Side-chain substitutions in an antibody Fv modelled against a SelB winged-helix domain

The target is the elongation factor SelB fourth winged-helix domain-containing protein from a Solirubrobacterales bacterium.

Target sequence: MRVDEGIVFAAESYRDMVERVVAHLKERETVTLAQVRDILGTSRRYAQALLEHMDQQRITRRVGDERVLRRR

Starting Fv: VH: QVQLQESGGGLVQPRGSLKLSCAASGFTLSSAPMNWVRQAPGKGLEWVARIFDSDIIEATYYADSVRDRFTISRDDSQSMLYLQMNNLKTEDTGIYYCVREYFFPQKDYWGQGTTLTVSS VL: DIQLTQSPSSLAVSAGEKVTMNCKSSQNLLFTPNGKAYLAWYRQKPGQSPKLLIYWESTRESGVPDRFTGSGSGTDFTLTISSVQAEDLAVYYCKQDSPPSTFGGGTKLEIK

The two are predicted to dock like this:
């Protein structure tokens, strides 16, 4: 799986990362970039790229400084 | 606080069926991946099944040793996790733990287990 | 499936001694974005459910004493207890965290 800025994920790694962010959103309703960095243990650049990809895939949407799950 | 309580274990003959339950409290059951993990007497831990709806990937996964015989499910309104076990074998004997999977910053929670004995 | 092989299967030491136990994975567990492996260590004391000690190869779970240290190299992982205490009597399992998860066979630690 390739996302913006030359970042590449293996298919299993991508699914695992998305699943972790989705689990947080199902429990807490919102997520910040800083929380995604903590959830994945990764850089700001990497976390931002994942969130932007999730927005593009219509999994999440931005609400101010946070993301929420896109309603079905 | 998170609590997990398994029930429904017992003595079953080979090729029998049994349904295990896990009552969950202190969190929204659908928000976390849930697992069954078993431990045969005197043996190590064996992952059995996992359920989590992400809409991105398959909601359920099974160990090869139980595929097509066991079904994991949940009832979110009652906050109950289930394991339906069919065509039981003596090798299925053990303690079955209900496990909420670790996602940082949350930690794994394990129930106390319920015992299944499969013998003739 | 990813197989985990733990060694030794058992060991006995005196309180205060350092112990090292190993876990070897059939596949590289490195999660490139954070540079850590998707490997966890669990402790199961007699008569109790397993408890998480270490996740992401080397990160201690909250409340786990500093004497527990995890390390590794993508396929070869080590749990070290720097000064064993009587309450460390347990079986220790490694687990890889990608679905479907798998456990190692365990290392039984006994205290003389």
């Amino acid at each position: 799986m390739r996302v913006d800025e030359g970042i590449v994920f293996a298919a299993e790694s991508y699914r695992d990362m998305v699943e972790r962010v989705v689990a947080h959103l199902k429990e807490r309703e919102t997520v910040t970039l800083a929380q995604v960095r903590d959830i994945l243990g990764t850089s700001r650049r990497y976390a931002q790229a994942l969130l932007e990809h999730m927005d593009q895939q219509r999994i999440t949407r931005r609400v101010g400084d946070e993301r929420v799950l896109r309603r079905r | 606080q998170v609590q997990l309580q398994e029930s429904g274990g017992g003595l079953v003959q080979p090729r029998g069926s049994l349904k295990l339950s896990c009552a969950a409290s202190g969190f929204t059951l659908s928000s976390a991946p849930m697992n069954w993990v078993r431990q045969a007497p005197g043996k190590g831990l064996e992952w059995v099944a996992r359920i989590f709806d992400s809409d991105i990937i398959e909601a359920t996964y099974y160990a090869d040793s139980v595929r097509d015989r066991f079904t994991i499910s949940r009832d979110d309104s009652q906050s109950m996790l289930y394991l339906q076990m069919n065509n039981l074998k003596t090798e299925d004997t053990g303690i079955y733990y209900c496990v909420r999977e670790y996602f940082f910053p949350q930690k794994d929670y394990w129930g106390q287990g319920t015992t299944l004995t499969v013998s003739s | 499936d990813i197989q985990l092989t733990q060694s030794p299967s058992s060991l006995a030491v005196s309180a205060g001694e350092k112990v090292t136990m190993n876990c070897k994975s059939s596949q590289n567990l490195l999660f490139t974005p954070n540079g850590k492996a998707y490997l966890a260590w669990y402790r199961q004391k007699p008569g109790q459910s397993p408890k998480l000690l270490i996740y992401w190869e080397s990160t201690r779970e909250s409340g786990v004493p500093d004497r527990f240290t995890g390390s590794g190299s993508g396929t070869d992982f080590t749990l070290t207890i720097s000064s064993v205490q009587a309450e460390d009597l347990a079986v220790y399992y490694c687990k890889q965290d990608s679905p479907p998860s798998t456990f190692g066979g365990g290392t039984k630690l006994e205290i003389k």

All structures described here, and every gain, loss or lack of change in binding, are computed rather than measured.

The first design combines H:Phe52Tyr, H:Ile56Thr, L:Pro33Leu and L:Trp56Tyr (H: and L: mark the antibody's heavy and light chains, each numbered sequentially). On the target, H:Phe52 originally contacts Glu19, Val22 and Ala23, H:Ile56 contacts Val18 and Ile59, and L:Trp56 covers Ile39, Leu40 and Gly41. L:Pro33 lies against target Phe9, Met17 and Tyr46, with a backbone hydrogen bond to Thr42. Predicted binding is reduced, and the starting Fv remains the incumbent, or best design so far. No reliable pose emerges, and the loss cannot be assigned to any one substitution.

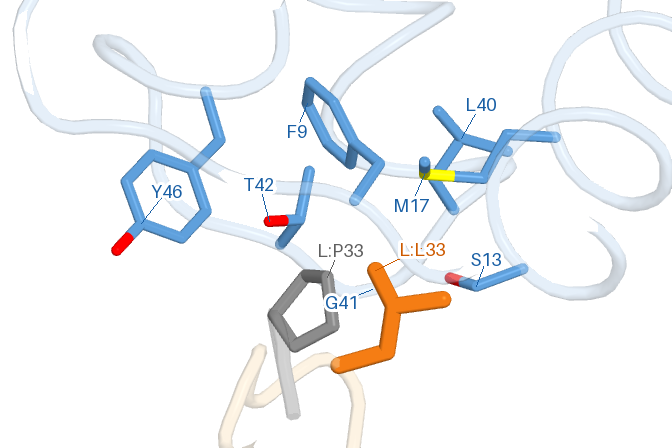
L:Pro33Leu beside target Phe9, Met17, Thr42 and Tyr46, with the old side chain gray, the new one orange and target residues blue. Only one of the repeated predictions is pictured each time, with dashes for its possible hydrogen bonds; the text follows the consensus of the predictions, so the two can differ.

The second design carries L:Phe31Gln, L:Glu57Ala, L:Glu61Ala and L:Ser101Asp. Of the replaced residues, only L:Phe31 in CDR-L1 steadily touches the target, at Ser13 and Met17. The combination underperforms in silico, and its placement is uncertain. A polar amide may be a poor substitute for a ring lying against methionine, although the other substitutions could contribute.

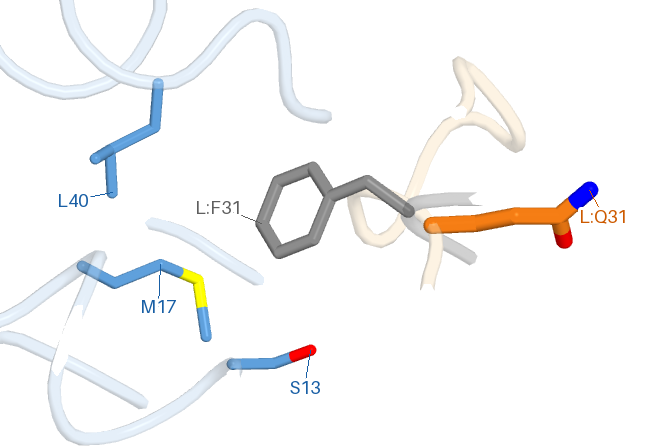
L:Phe31Gln with target Ser13, Met17 and Leu40.

L:Phe31Leu alters the same contact, accompanied by H:Ser54Gly at a CDR-H2 serine that grazes target Glu19, Val22 and Lys26. Predicted affinity falls, with no dependable model of the complex. Leucine may lack the flat surface that position 31 needs, or glycine may loosen the heavy-chain loop.

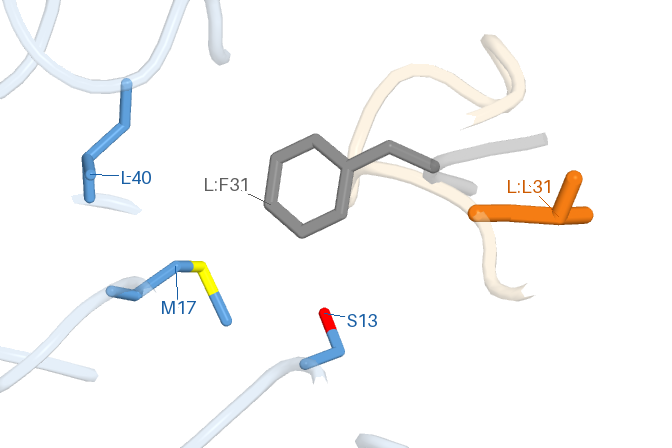
L:Phe31Leu with target Ser13, Met17 and Leu40.

H:Ile56Met alone replaces the CDR-H2 side chain resting on target Val18 and Ile59. It is computed to be unfavorable. The binding geometry is unresolved, but a long, flexible methionine plausibly fits this hydrophobic patch less well than a compact residue.

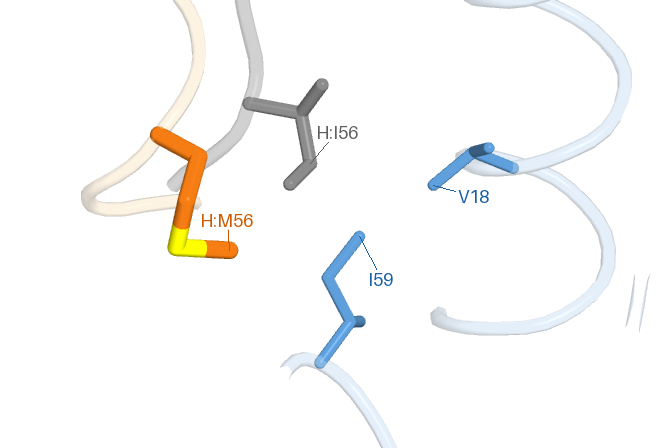
H:Ile56Met, laid onto the earlier design's pose, with target Val18 and Ile59.

L:Tyr38Asn shortens a CDR-L1 residue that both lies against target Asp16 and hydrogen-bonds to it. Predicted binding is improved, and this design becomes the incumbent. The asparagine only brushes target Asp16 and Arg20, while L:Phe31 gains contact with Asp16 and L:Trp56 loses Gly41. Removing the bulky tyrosine may let the neighboring phenylalanine settle against the target helix.

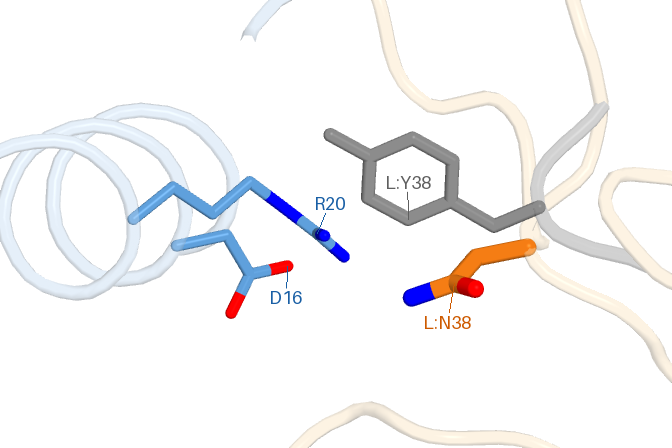
L:Tyr38Asn with target Asp16 and Arg20.

L:Pro33Ile changes the proline that now touches target Met17 and Tyr46 and keeps its backbone hydrogen bond to Thr42. The design underperforms the incumbent in silico and cannot be placed with confidence. Proline restricts backbone rotation, so it may hold CDR-L1 in a shape that isoleucine does not maintain.

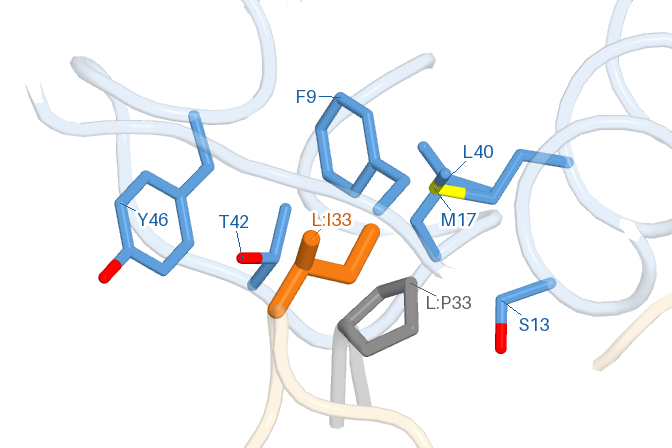
L:Pro33Ile with target Met17, Thr42, Tyr46 and nearby residues.

H:Asp55Trp and L:Glu61Ala together remove acidic side chains from CDR-H2 and CDR-L2, neither in steady contact with the target. Predicted affinity rises, and both substitutions pass into the incumbent. Neither new residue makes a persistent contact, and H:Ser31 loses a hydrogen bond to target Glu27, so the contacts do not explain the gain.

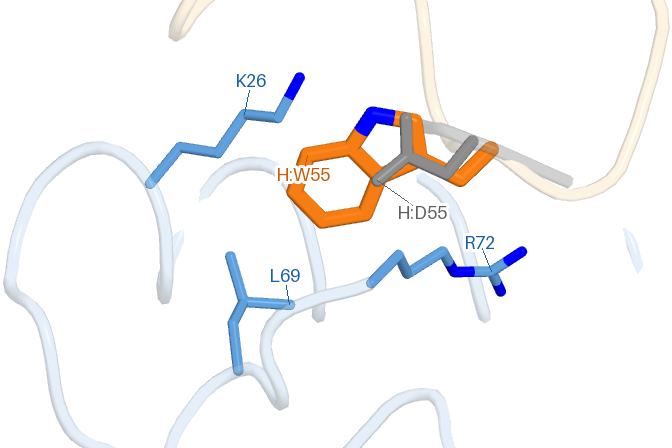
H:Asp55Trp with target Lys26, Leu69 and Arg72.

H:Phe52Lys and H:Phe104Arg exchange aromatic rings for positive charges. H:Phe52 spans target Glu19, Val22, Ala23 and Lys26, while H:Phe104 in CDR-H3 rests on Asp38 and Ile39. The pair is computed to be strongly unfavorable and yields no credible pose. Although each site includes an acidic target residue, the result suggests that nonpolar packing matters more than a possible salt bridge at one or both.

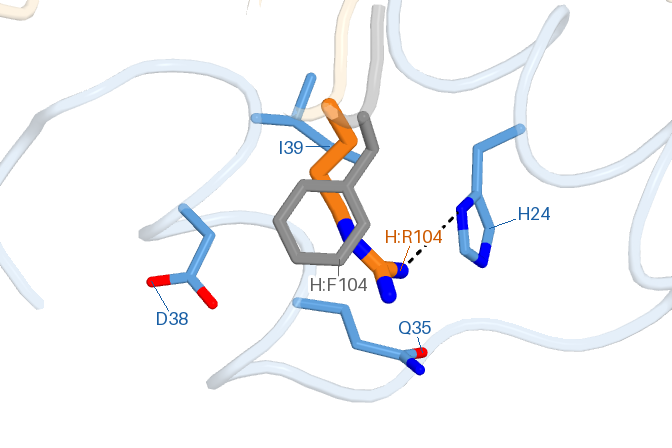
H:Phe104Arg with target His24, Gln35, Asp38 and Ile39.

L:Pro33Leu is next examined alone, in an incumbent whose proline contacts target Ser13 and Met17 and bonds through its backbone to Thr42. Predicted binding is reduced. Leucine retains that bond and reaches target Phe9, Met17, Leu40, Thr42 and Tyr46, but L:Phe31 loses Asp16. Broader contact at one position need not help, and as with isoleucine, the likely cost is the loop shape that proline supports.

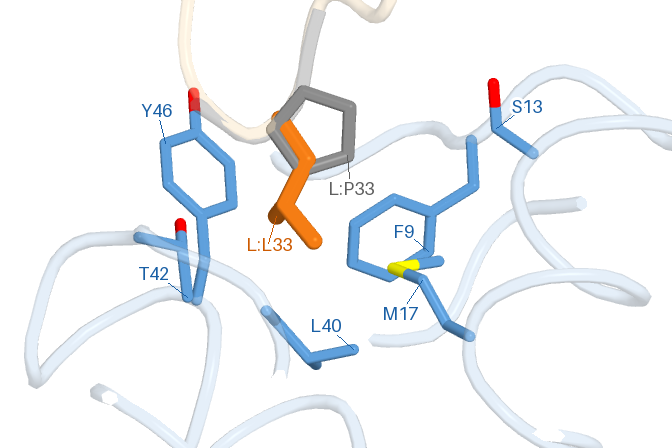
L:Pro33Leu with target Phe9, Met17, Leu40, Thr42 and Tyr46.

H:Trp55Asp restores the original aspartate where tryptophan has no steady target partner. Predicted binding is essentially unchanged, and the incumbent keeps its tryptophan. Aspartate likewise finds no partner, while H:Ser54 loses contact with target Glu19. This points to L:Glu61Ala as the more likely source of the earlier paired gain, through an effect that direct contacts do not reveal.

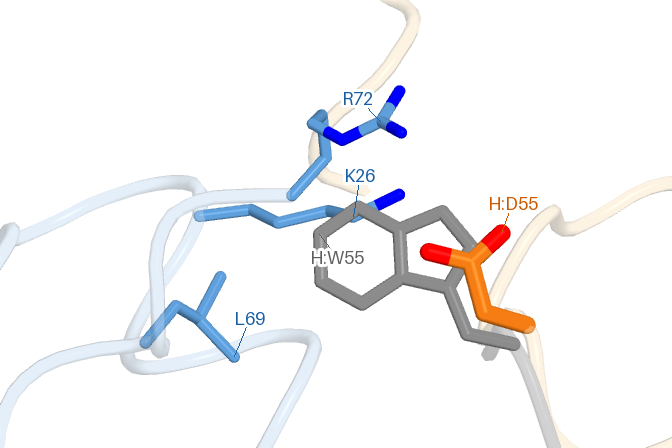
H:Trp55Asp with target Lys26, Leu69 and Arg72.

Another design combines H:Ser30Asn, H:Ile57Val, H:Tyr102Pro and L:Pro99Ser. H:Ile57 and L:Pro99 both lean on target Arg15, whereas H:Ser30 merely skims Lys26 and H:Tyr102 skims Glu27 and Arg28. Predicted affinity falls sharply, and the pose is indeterminate. Adding proline to CDR-H3 and removing it from CDR-L3 could reshape both loops, but no single cause is isolated.

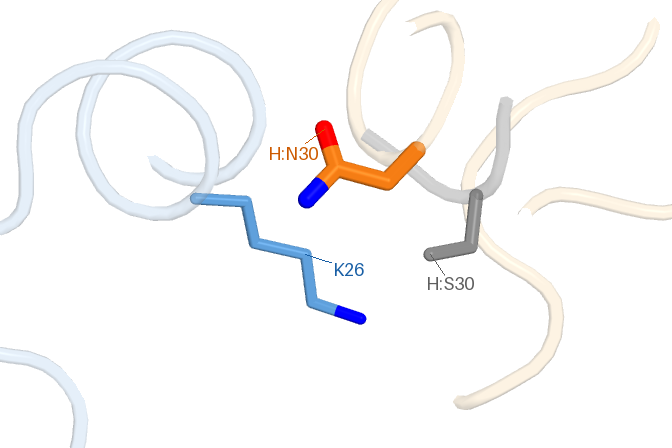
H:Ser30Asn with target Lys26.

H:Ile57Leu revisits the residue against target Arg15, alongside L:Ser101Tyr at a CDR-L3 position with no steady target contact. This design outperforms the incumbent in silico and replaces it. Leucine keeps Arg15, and tyrosine makes no lasting contact. Elsewhere, H:Trp55 reaches target Arg70, L:Thr32 hydrogen-bonds to Ser13, L:Phe31 trades Ser13 for Leu40, and L:Trp56 loses Arg20. These scattered changes suggest a small reseating of the Fv, attributable to either substitution or both.

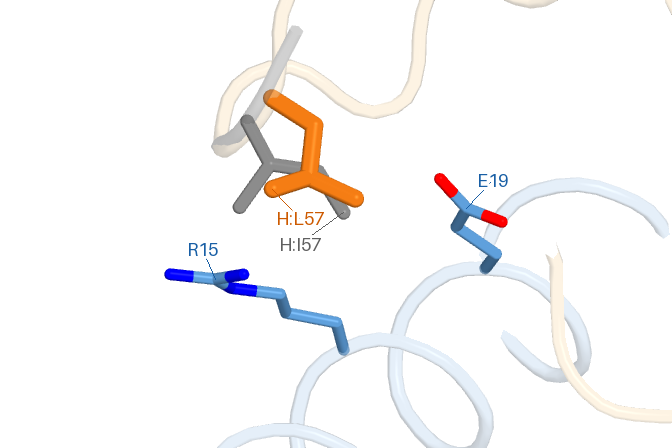
H:Ile57Leu with target Arg15 and Glu19.

H:Phe52Tyr adds a hydroxyl to the ring covering target Glu19, Val22, Ala23 and Lys26, while H:Phe103Pro replaces the CDR-H3 ring on Arg20 and Ala23. Predicted binding is greatly reduced. Tyrosine hydrogen-bonds to the backbone of target Ala23 but loses Val22 and Lys26, and proline contacts Arg20, Ala23 and His24. H:Trp55 shifts from target Arg70 to Lys26, and the recently gained CDR-L1 contacts with Ser13 and Leu40 disappear. The new hydrogen bond apparently cannot offset altered packing along the helix, though the two substitutions remain confounded.

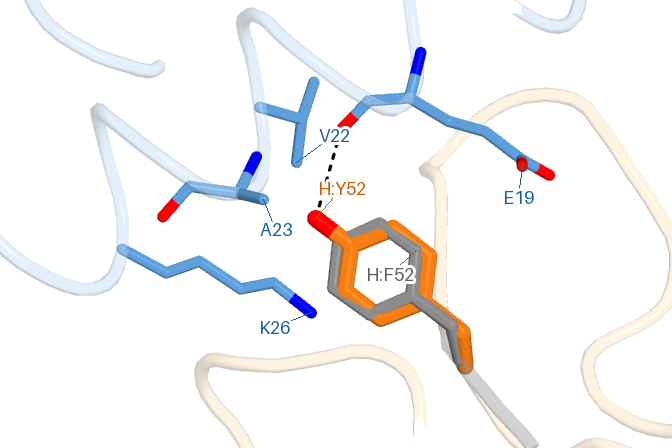
H:Phe52Tyr with target Glu19, Val22, Ala23 and Lys26.

L:Phe31Glu, on its own, puts a carboxylate in place of the ring lying among target Asp16, Met17, Arg20 and Leu40. It underperforms by a wide margin in silico, leaving no trustworthy pose. Glutamate probably sacrifices hydrophobic packing and is repelled by Asp16, despite the nearby arginine. The glutamine and leucine designs are also consistent with a preference for the aromatic ring.

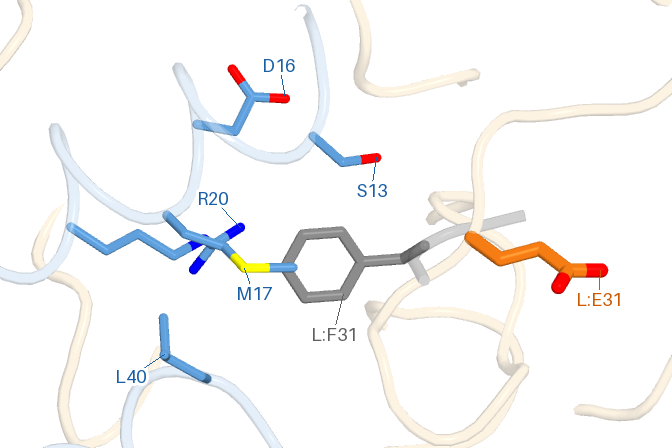
L:Phe31Glu with target Ser13, Asp16, Met17, Arg20 and Leu40.

H:Ile56Pro, L:Asn38Gln, L:Glu57Ala and L:Ser98Lys are introduced together. H:Ile56 now contacts target Tyr14, Arg15, Val18 and Ile59, and L:Asn38 has come to hydrogen-bond to Asp16, while the other two have no steady target partner. The set is computed to be favorable and becomes the incumbent. Proline keeps only target Ile59, but H:Leu57 takes over Val18, and glutamine preserves the bond to Asp16. L:Trp56 regains target Arg20, H:Ser54 loses Glu19, and H:Trp55 loses Leu69 and Arg70. The new alanine and lysine stay out of steady contact. A compact proline may stiffen CDR-H2 and make room for its neighbor, but the credit belongs to the group.

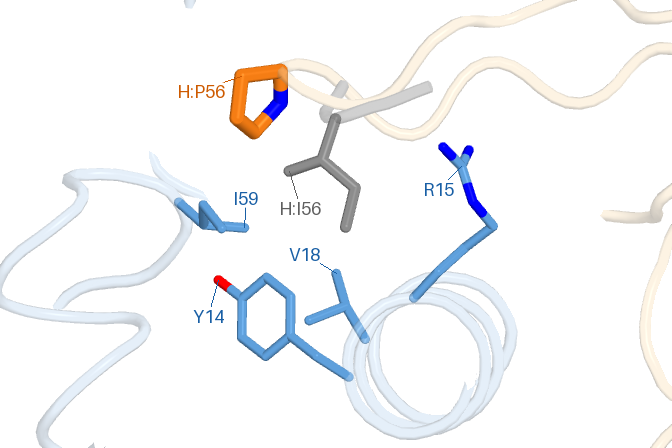
H:Ile56Pro with target Tyr14, Arg15, Val18 and Ile59.

A further design carries H:Leu57Tyr, H:Phe104Asn, L:Thr32Val and L:Asn34Thr. On the target, H:Leu57 contacts Arg15 and Val18, H:Phe104 contacts Asp38 and Ile39, L:Thr32 grazes Tyr46, and L:Asn34 lies against Gly41. Predicted affinity falls steeply, and no convincing arrangement is obtained. Crowding at H:57 or loss of the ring at H:104 could be responsible, as could the CDR-L1 changes.

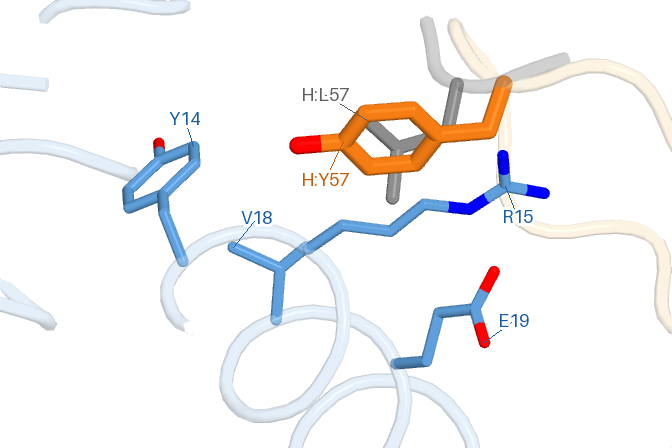
H:Leu57Tyr with target Tyr14, Arg15, Val18 and Glu19.

The best design overall is therefore the fifteenth, which differs from the start by H:Asp55Trp, H:Ile56Pro, H:Ile57Leu, L:Tyr38Gln, L:Glu57Ala, L:Glu61Ala, L:Ser98Lys and L:Ser101Tyr. It far outperforms the starting Fv in silico, although its interface is modelled with only moderate confidence.

Final Fv: VH: QVQLQESGGGLVQPRGSLKLSCAASGFTLSSAPMNWVRQAPGKGLEWVARIFDSWPLEATYYADSVRDRFTISRDDSQSMLYLQMNNLKTEDTGIYYCVREYFFPQKDYWGQGTTLTVSS VL: DIQLTQSPSSLAVSAGEKVTMNCKSSQNLLFTPNGKAQLAWYRQKPGQSPKLLIYWASTRASGVPDRFTGSGSGTDFTLTISSVQAEDLAVYYCKQDKPPYTFGGGTKLEIK

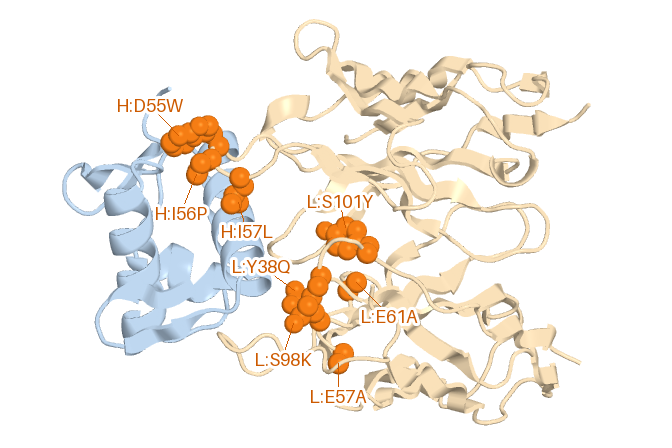
The final complex, with the target pale blue, the binder pale orange and side chains that differ from the start shown as orange spheres.

The predictions favor a binder that covers the target helix from Ser13 to Glu27, and the patch around Ile39, with aromatic side chains. L:Phe31 on target Met17 has the most direct support. H:Phe52, H:Phe103 and H:Phe104 also appear worth keeping, although they are replaced only in combinations. Proline is preferred at L:33, beside target Tyr46 and Thr42, and compact nonpolar residues at H:56 and H:57 suit target Ile59, Val18 and Arg15. Among the polar contacts, an amide at L:38 faces target Asp16, while the untested H:Arg50 salt bridge to Glu19 and H:Asp53 backbone bond to Lys26 persist in the best design. H:55 accepts either aspartate or tryptophan. The predictions disfavor charges in place of the contacting rings, larger aliphatic residues at L:33, methionine at H:56 and the bulk of tyrosine at L:38.